The starting design is an antibody Fv modelled against a META domain-containing protein from Flavobacteriaceae. Its heavy-chain loops lie across the target's strands, a neighbouring loop and a helix, with light-chain CDR-L3 joining in at the loop. All structures and binding effects here are computed, not measured.

Target: MLFNATWELEYLSGPRIAFNGLFPDKKPQFSFNKETHKVEGNAGCNGYRADYTLDGNTISFGENGPTTMMYCGEGEQFFLNTMRKVNKYSIDADGKLNLMIGDVPMMRFKKVALEK

Starting Fv: VH: QVQLVQSGAEVKKPGASVKVSCKASGYIFEAFNIHWVRQAPGQGLEWMGTIFLIIDKTNYAQKFQGRVSMTRDTSTSTVYMELSSLRYEDTAVYYCARDGLSIDSSGSRLHPEPLAYWGQGTLVTVSS VL: QSVLTQPASVSGSPGQSITISCTGTSSDIGNYDYVSWYQQHPGKAPKLMIYEVSKRPSGVSSRFSGSKSGNTASLTISGLQAEDEADYYCFSLTSKGLEVFGGGTKLTVL

Predicted structure:
């Protein structure tokens, strides 16, 4: 369910700017790699890579290492810090991924079609 | 249930500082922003600033830049607002408030509810 | 910075409908669907009545409704009751990520 999908951010709790203003270029996206136990994608304009652990509904992400070194504004900062603090996930009836702190949804992702 | 409990009333002299506390309970402290809003006697509500608990950031109203500091202590689930160089016109009730969150009836969208939960208020009186 | 303009007072009789306006600029109300309304009775903290222009929190009466047109948001209270007598404030996000209240409107129920 988490695997074989690319997850694109569509909601981020906290910022006082409309979502499109946070990520004017590219929305954060990532995929789970089952073999390496890493997520890979982007955090807005920098690359994103982190270790993950998974046990039932419990999930955590390790220290975020961007793969590029550009300043991308406040949206990336909120995204990266939130990824470090989430500890639970759910997938709702619409197939959307929620990353949560306890029972509080902090980020919501839609599934994006895989490109060839 | 969400509760925000503020420190008690204070009397200060002009030129002093005041630090008001806001202790949060009934929710995951770091998951929500906290705002500070004040109300002078017989006057309207005035937004002072927001502390973002997910990142190390504060936004202050321009009027208070240089005089206000908002901080947190995660170990006690408490935020603080400190206002320095007090003037008589700083006499007011000071509120902390937390955003809420709702899910629409379709379950497909999450909606922030700005300043949904309020502390009881703290009266700060500046007099000589 | 930005100021949201509300009438100082409005009045109505029990059972009537009234509307409270909140006028800003394109830098706040015009460009954002981030308008909320607060009710405040004397000596009490404000209560959120409307968020995102027109949405009601759980537990808020359907007699309260919100809308906006251009740079003006409106709170409408139908079927006025004595307990609706209070101060009402609009609130919005600004383009700089700052937030602002309107000046407040005193509603008197006659």
């Amino acid at each position: 369910m988490l695997f074989n999908a690319t997850w694109e951010l569509e909601y981020l709790s906290g910022p006082r700017i409309a979502f499109n203003g946070l990520f004017p270029d590219k929305k954060p996206q990532f995929s789970f790699n089952k073999e390496t136990h890493k997520v890979e994608g982007n955090a807005g304009c920098n690359g994103y890579r982190a270790d993950y652990t998974l046990d039932g509904n419990t999930i955590s992400f390790g220290e975020n290492g961007p793969t590029t070194m550009m300043y991308c504004g406040e949206g990336e900062q909120f995204f990266l810090n939130t990824m470090r603090k989430v500890n639970k996930y759910s997938i709702d009836a619409d197939g959307k991924l929620n990353l949560m702190i306890g029972d509080v949804p902090m980020m919501r992702f839609k599934k994006v079609a895989l490109e060839k | 249930q969400v509760q925000l409990v503020q420190s008690g009333a204070e009397v200060k002299k002009p030129g002093a500082s005041v630090k008001v506390s806001c202790k949060a309970s009934g929710y995951i402290f770091e998951a929500f922003n906290i705002h500070w809003v004040r109300q002078a006697p017989g006057q309207g509500l005035e937004w002072m600033g927001t502390i973002f608990l997910i990142i190390d950031k504060t936004n202050y109203a321009q009027k208070f830049q240089g005089r206000v500091s908002m901080t947190r202590d995660t170990s006690t689930s408490t935020v603080y607002m400190e206002l320095s160089s007090l003037r008589y016109e700083d006499t007011a009730v000071y509120y902390c408030a937390r955003d809420g969150l709702s899910i629409d009836s379709s379950g497909s969208r999450l909606h922030p509810e700005p300043l949904a939960y309020w502390g009881q208020g703290t009266l700060v009186t500046v007099s000589s | 910075q930005s100021v949201l303009t509300q009438p100082a007072s409005v009045s109505g009789s029990p059972g009537q409908s009234i509307t409270i306006s909140c006028t800003g600029t394109s830098s706040d109300i015009g460009n954002y669907d981030y308008v909320s309304w607060y009710q405040q009775h004397p000596g009490k903290a404000p209560k959120l009545m409307i968020y995102e222009v027109s949405k009601r929190p759980s537990g808020v009466s359907s007699r309260f409704s919100g809308s906006k047109s251009g740079n003006t948001a409106s709170l409408t209270i139908s079927g006025l009751q004595a307990e609706d007598e209070a101060d009402y404030y609009c609130f919005s996000l600004t383009s700089k990520g700052l937030e602002v209240f309107g000046g407040g409107t005193k509603l008197t129920v006659l």

Numbering is sequential along each chain. The target's Arg16 sits among heavy-chain His35, Phe52 and Asp99 and light-chain Leu93 and Glu99. Each variant is compared with the parent sequence, meaning the best design so far.

Mutating heavy-chain leucine 115 to glycine is predicted to reduce affinity. This CDR-H3 leucine only grazes target Arg16, yet without it the complex cannot be modelled confidently. Its side chain may help support the loop.

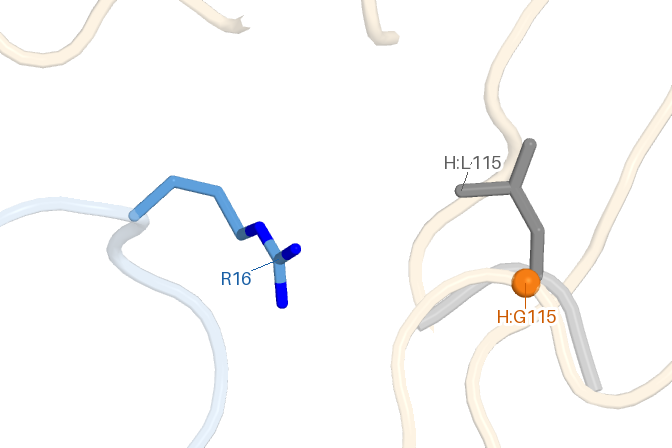
Heavy-chain leucine 115 to glycine beside target Arg16, with the old side chain gray, the new one orange and target residues blue. Here and below, any dashes link polar atoms that lie close in one sampled model; only those that persist from model to model count as bonds in the text.

After heavy-chain aspartate 104 to serine, the target is expected to be bound better than by the parent sequence. Neither residue holds a steady contact, so the contacts do not explain the gain, though shedding a charge from CDR-H3 may help. Ser104 is carried forward.

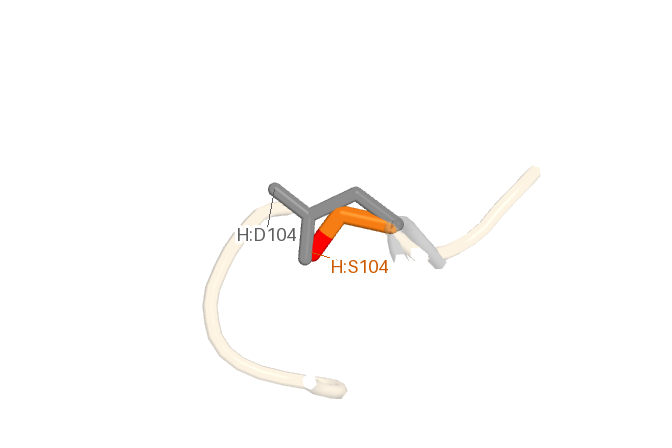
Heavy-chain aspartate 104 to serine, with no target residue near enough to draw.

Predicted binding for heavy-chain glutamate 30 to aspartate seems far weaker than for the parent. The CDR-H1 glutamate forms a salt bridge with target Lys85, whereas the variant has no reliable pose. Aspartate keeps the charge but is one methylene shorter, suggesting that reach matters.

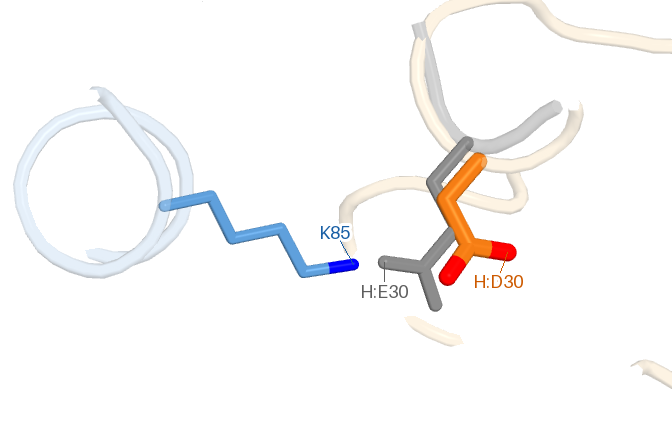
Heavy-chain glutamate 30 to aspartate beside target Lys85.

Heavy-chain isoleucine 55 to lysine is modelled as an affinity-reducing change. The CDR-H2 isoleucine rests on Phe78 and Asn81 of the target helix. Lysine keeps both contacts, adds Gln77 and forms a salt bridge to target Glu74, and a little new packing appears elsewhere. Extra contacts need not pay: a compact hydrophobe probably suits the Phe78 ring better than a flexible, charged chain.

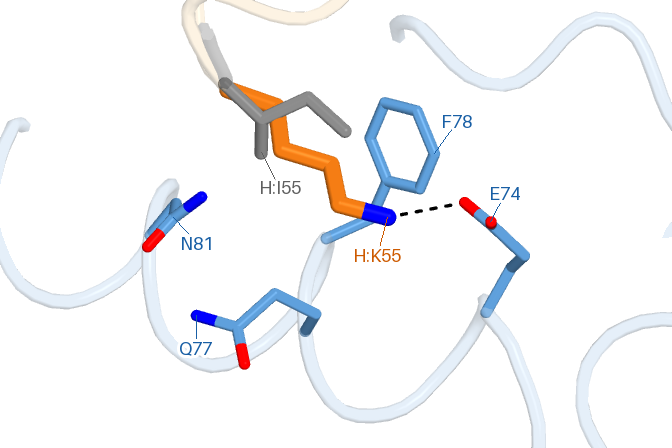
Heavy-chain isoleucine 55 to lysine with target Glu74, Gln77, Phe78 and Asn81.

With heavy-chain alanine 31 to leucine and isoleucine 55 to alanine together, the target is predicted to be bound far worse. Ala31 fits against target Val104 and Met106, where leucine might crowd, while alanine at 55 would cover less of Phe78 and Asn81. No dependable pose emerges, and either mutation could be responsible.

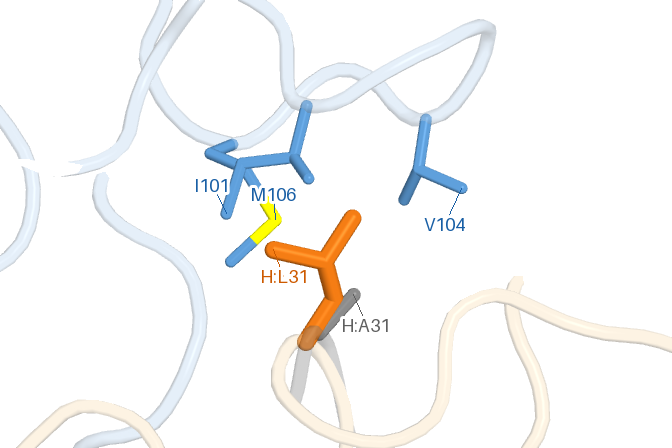
Heavy-chain alanine 31 to leucine, laid onto the parent's pose, near target Ile101, Val104 and Met106.

Computed binding for heavy-chain phenylalanine 52 to valine is far below the parent's. The CDR-H2 ring spans target Gly14, Arg16 and Phe78, linking loop and helix. The variant cannot be placed with confidence, presumably because valine is too small to bridge them.

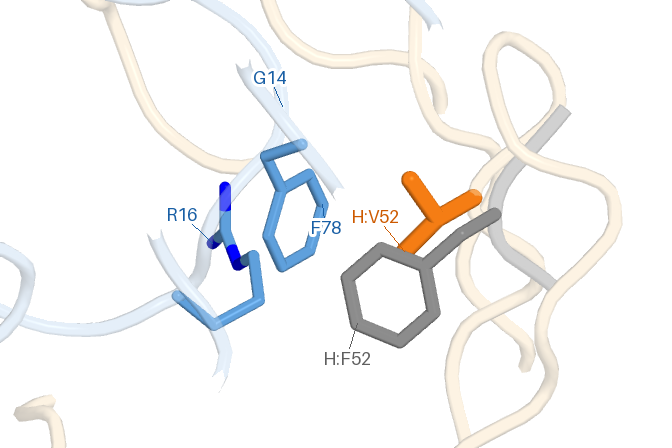
Heavy-chain phenylalanine 52 to valine with target Gly14, Arg16 and Phe78.

Pairing heavy-chain serine 102 to glycine with light-chain valine 35 to leucine is predicted to enhance affinity. Neither original residue has a steady contact, nor does the new leucine, but Gly102 brushes the target from Tyr11 to Gly14 and the pose shifts. Heavy-chain Leu101 leaves target Pro105, packs against Arg16 and forms a backbone hydrogen bond with Gly14. Heavy-chain Ile54 gains target Phe78, while heavy-chain Gly107 and Ser108 lose their hydrogen bonds to target Arg108. Glycine may let CDR-H3 settle closer, but the two mutations are not tested separately. Both are carried forward.

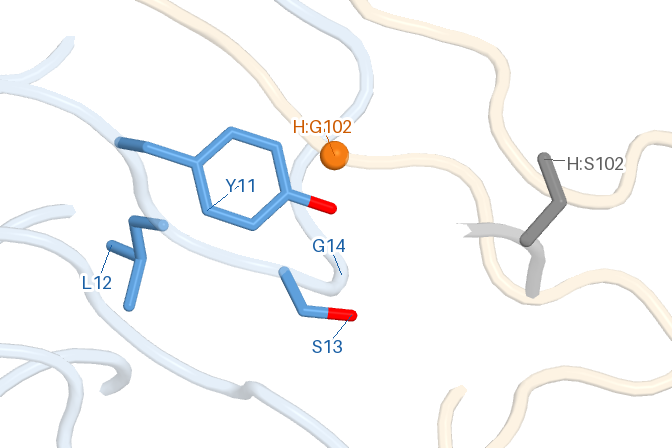
Heavy-chain serine 102 to glycine, with the old binder laid onto the new pose, beside target Tyr11, Leu12, Ser13 and Gly14.

Following light-chain glutamate 99 to tryptophan, the target is expected to be bound far worse. The CDR-L3 glutamate forms a salt bridge with target Arg16, and the variant yields no convincing pose. Both the lost charge and the added bulk are plausible causes.

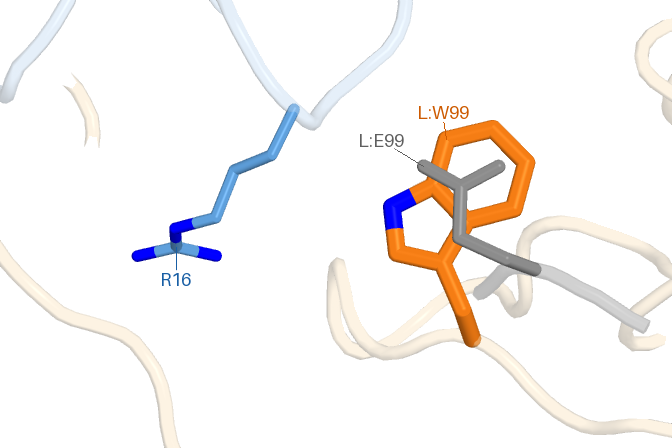
Light-chain glutamate 99 to tryptophan beside target Arg16.

Modelled binding for heavy-chain leucine 101 to asparagine seems weaker than for the parent. Asparagine hydrogen-bonds to target Ser13, but gives up leucine's packing on Arg16 and its backbone bond to Gly14. Heavy-chain Phe52 also loses target Gly14 and Arg16, and heavy-chain Ile54 loses Phe78. One polar contact apparently cannot replace that nonpolar cluster.

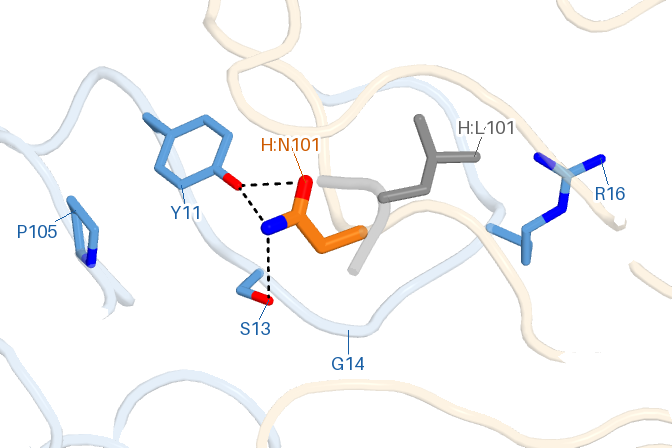
Heavy-chain leucine 101 to asparagine with target Tyr11, Ser13, Gly14, Arg16 and Pro105.

Light-chain leucine 93 to isoleucine is computed to be an affinity-enhancing change. Both side chains lie against target Arg16, so the contacts do not distinguish them; the branching may simply fit better. Ile93 joins the parent sequence.

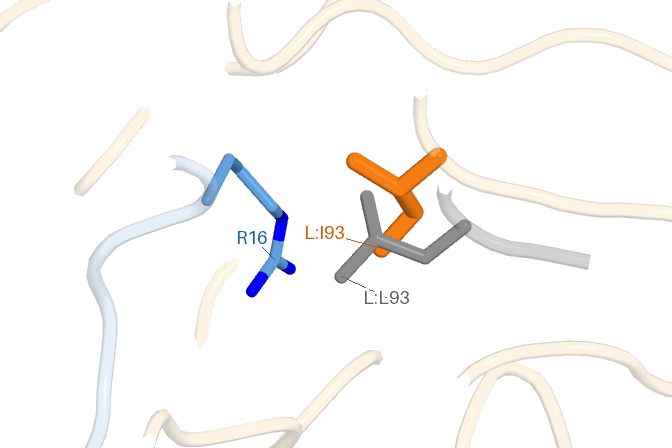
Light-chain leucine 93 to isoleucine beside target Arg16.

After heavy-chain leucine 110 to tyrosine plus light-chain isoleucine 93 to leucine, the target is predicted to be bound worse. Position 110 trades a glancing contact with target Tyr11 for one with Arg108. Position 93 still meets target Arg16, but heavy-chain His35 loses its hydrogen bond to that arginine. The reversion undoes an earlier gain, so the tyrosine's own effect is unclear.

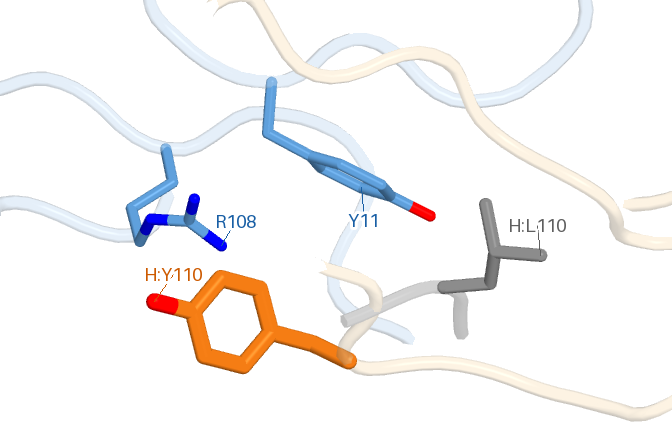
Heavy-chain leucine 110 to tyrosine near target Tyr11 and Arg108.

Predicted binding for heavy-chain histidine 111 to glutamine is lower than for the parent. The CDR-H3 histidine lightly touches target Tyr11, Val104 and Pro105, while glutamine keeps no steady contact. A flat ring may suit this largely nonpolar patch better.

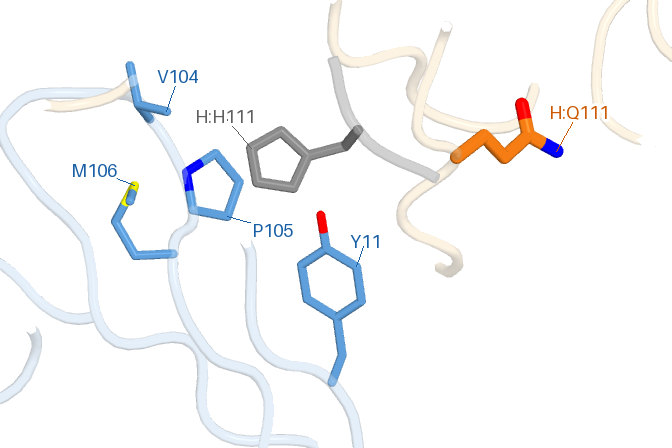
Heavy-chain histidine 111 to glutamine near target Tyr11, Val104, Pro105 and Met106.

Combining heavy-chain isoleucine 28 to threonine with heavy-chain proline 112 to isoleucine is expected to reduce affinity. Ile28 packs against target Ile101, whereas threonine only skims Ile101 and Val104. Ile112 reaches target Tyr11 and Ser13, where proline had no steady contact. The pose shifts, and despite some new contacts, heavy-chain Glu30 loses its salt bridge to target Lys85 and heavy-chain His35 its hydrogen bond to Arg16. Those losses may explain the result, but cannot be assigned to either mutation.

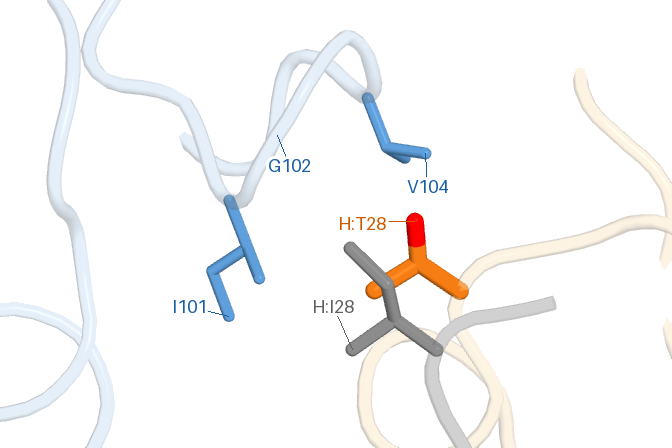
Heavy-chain isoleucine 28 to threonine near target Ile101, Gly102 and Val104.

Following heavy-chain isoleucine 34 to methionine, the target is predicted to be bound about as well as by the parent. Neither CDR-H1 side chain steadily contacts it, and added packing of heavy-chain Ile54 on target Thr82 makes no clear difference. The parent stays.

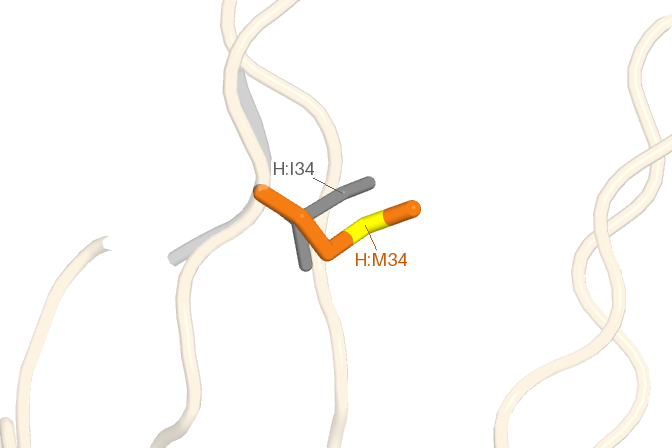
Heavy-chain isoleucine 34 to methionine, with no target residue near enough to draw.

Computed binding for heavy-chain glycine 100 to threonine with light-chain glycine 97 to methionine seems far weaker. The backbone of Gly100 hydrogen-bonds to target Ser13, which threonine merely grazes. Met97 packs against target Arg16 and Ile17, which glycine only brushed. The lost bond or strain from replacing either glycine could outweigh that packing.

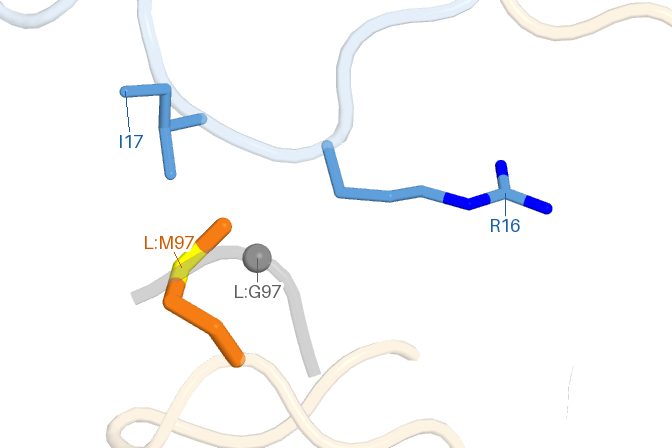
Light-chain glycine 97 to methionine beside target Arg16 and Ile17.

Light-chain serine 95 to isoleucine is modelled as affinity-neutral. Both CDR-L3 residues make only marginal contact with target Ile17, so the larger hydrophobe seems to find little to cover. Heavy-chain Ala31 gains packing on target Val104, but the mutation is not kept.

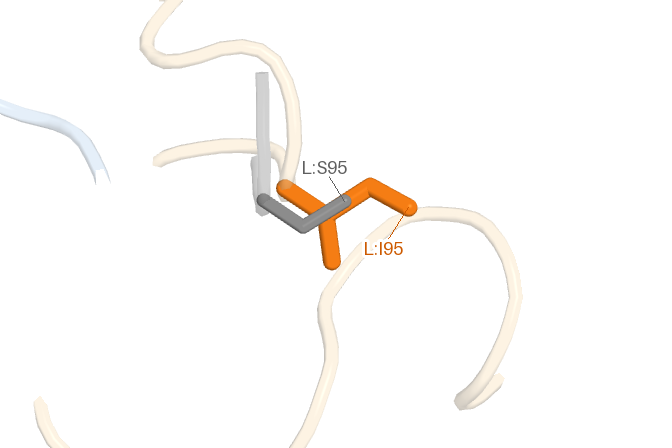
Light-chain serine 95 to isoleucine, with no target residue near enough to draw.

The best design overall carries heavy-chain Gly102 and Ser104 with light-chain Leu35 and Ile93. It is predicted to bind far better than the start, with moderate confidence in the interface.

Final Fv: VH: QVQLVQSGAEVKKPGASVKVSCKASGYIFEAFNIHWVRQAPGQGLEWMGTIFLIIDKTNYAQKFQGRVSMTRDTSTSTVYMELSSLRYEDTAVYYCARDGLGISSSGSRLHPEPLAYWGQGTLVTVSS VL: QSVLTQPASVSGSPGQSITISCTGTSSDIGNYDYLSWYQQHPGKAPKLMIYEVSKRPSGVSSRFSGSKSGNTASLTISGLQAEDEADYYCFSITSKGLEVFGGGTKLTVL

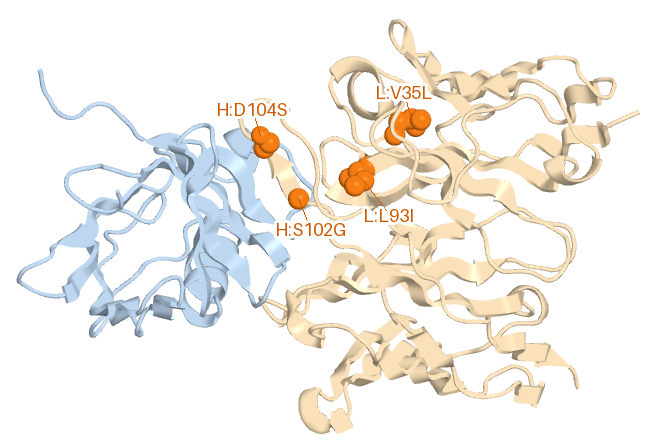
The final complex, target pale blue and binder pale orange, with side chains that differ from the start as orange spheres.

The predictions favor a binder that encloses target Arg16, with acids at heavy-chain 99 and light-chain 99, a hydrogen bond from heavy-chain His35, and nonpolar packing from heavy-chain Phe52 and Leu101 and light-chain Ile93. On the target helix, they favor hydrophobes at heavy-chain 54 and 55 over Phe78 and Asn81, flanked by salt bridges from heavy-chain Glu30 to Lys85 and Lys57 to Glu74. Heavy-chain Ile28, Ala31 and Phe32 cover the target's nonpolar Ile101, Met106 and Val104.

CDR-H3 appears to need a close backbone approach, with heavy-chain Gly100, Leu101, Ile103 and Ser105 hydrogen-bonding to target Ser13, Gly14, Leu12 and Glu10 respectively. In the heavy chain, the models argue against shortening Glu30, shrinking Phe52 or Leu115, replacing His111 with glutamine, or putting polar side chains at 55 or 101. They also disfavor trading light-chain Glu99 for a bulky neutral residue, and suggest caution with new packing that costs an established salt bridge or hydrogen bond.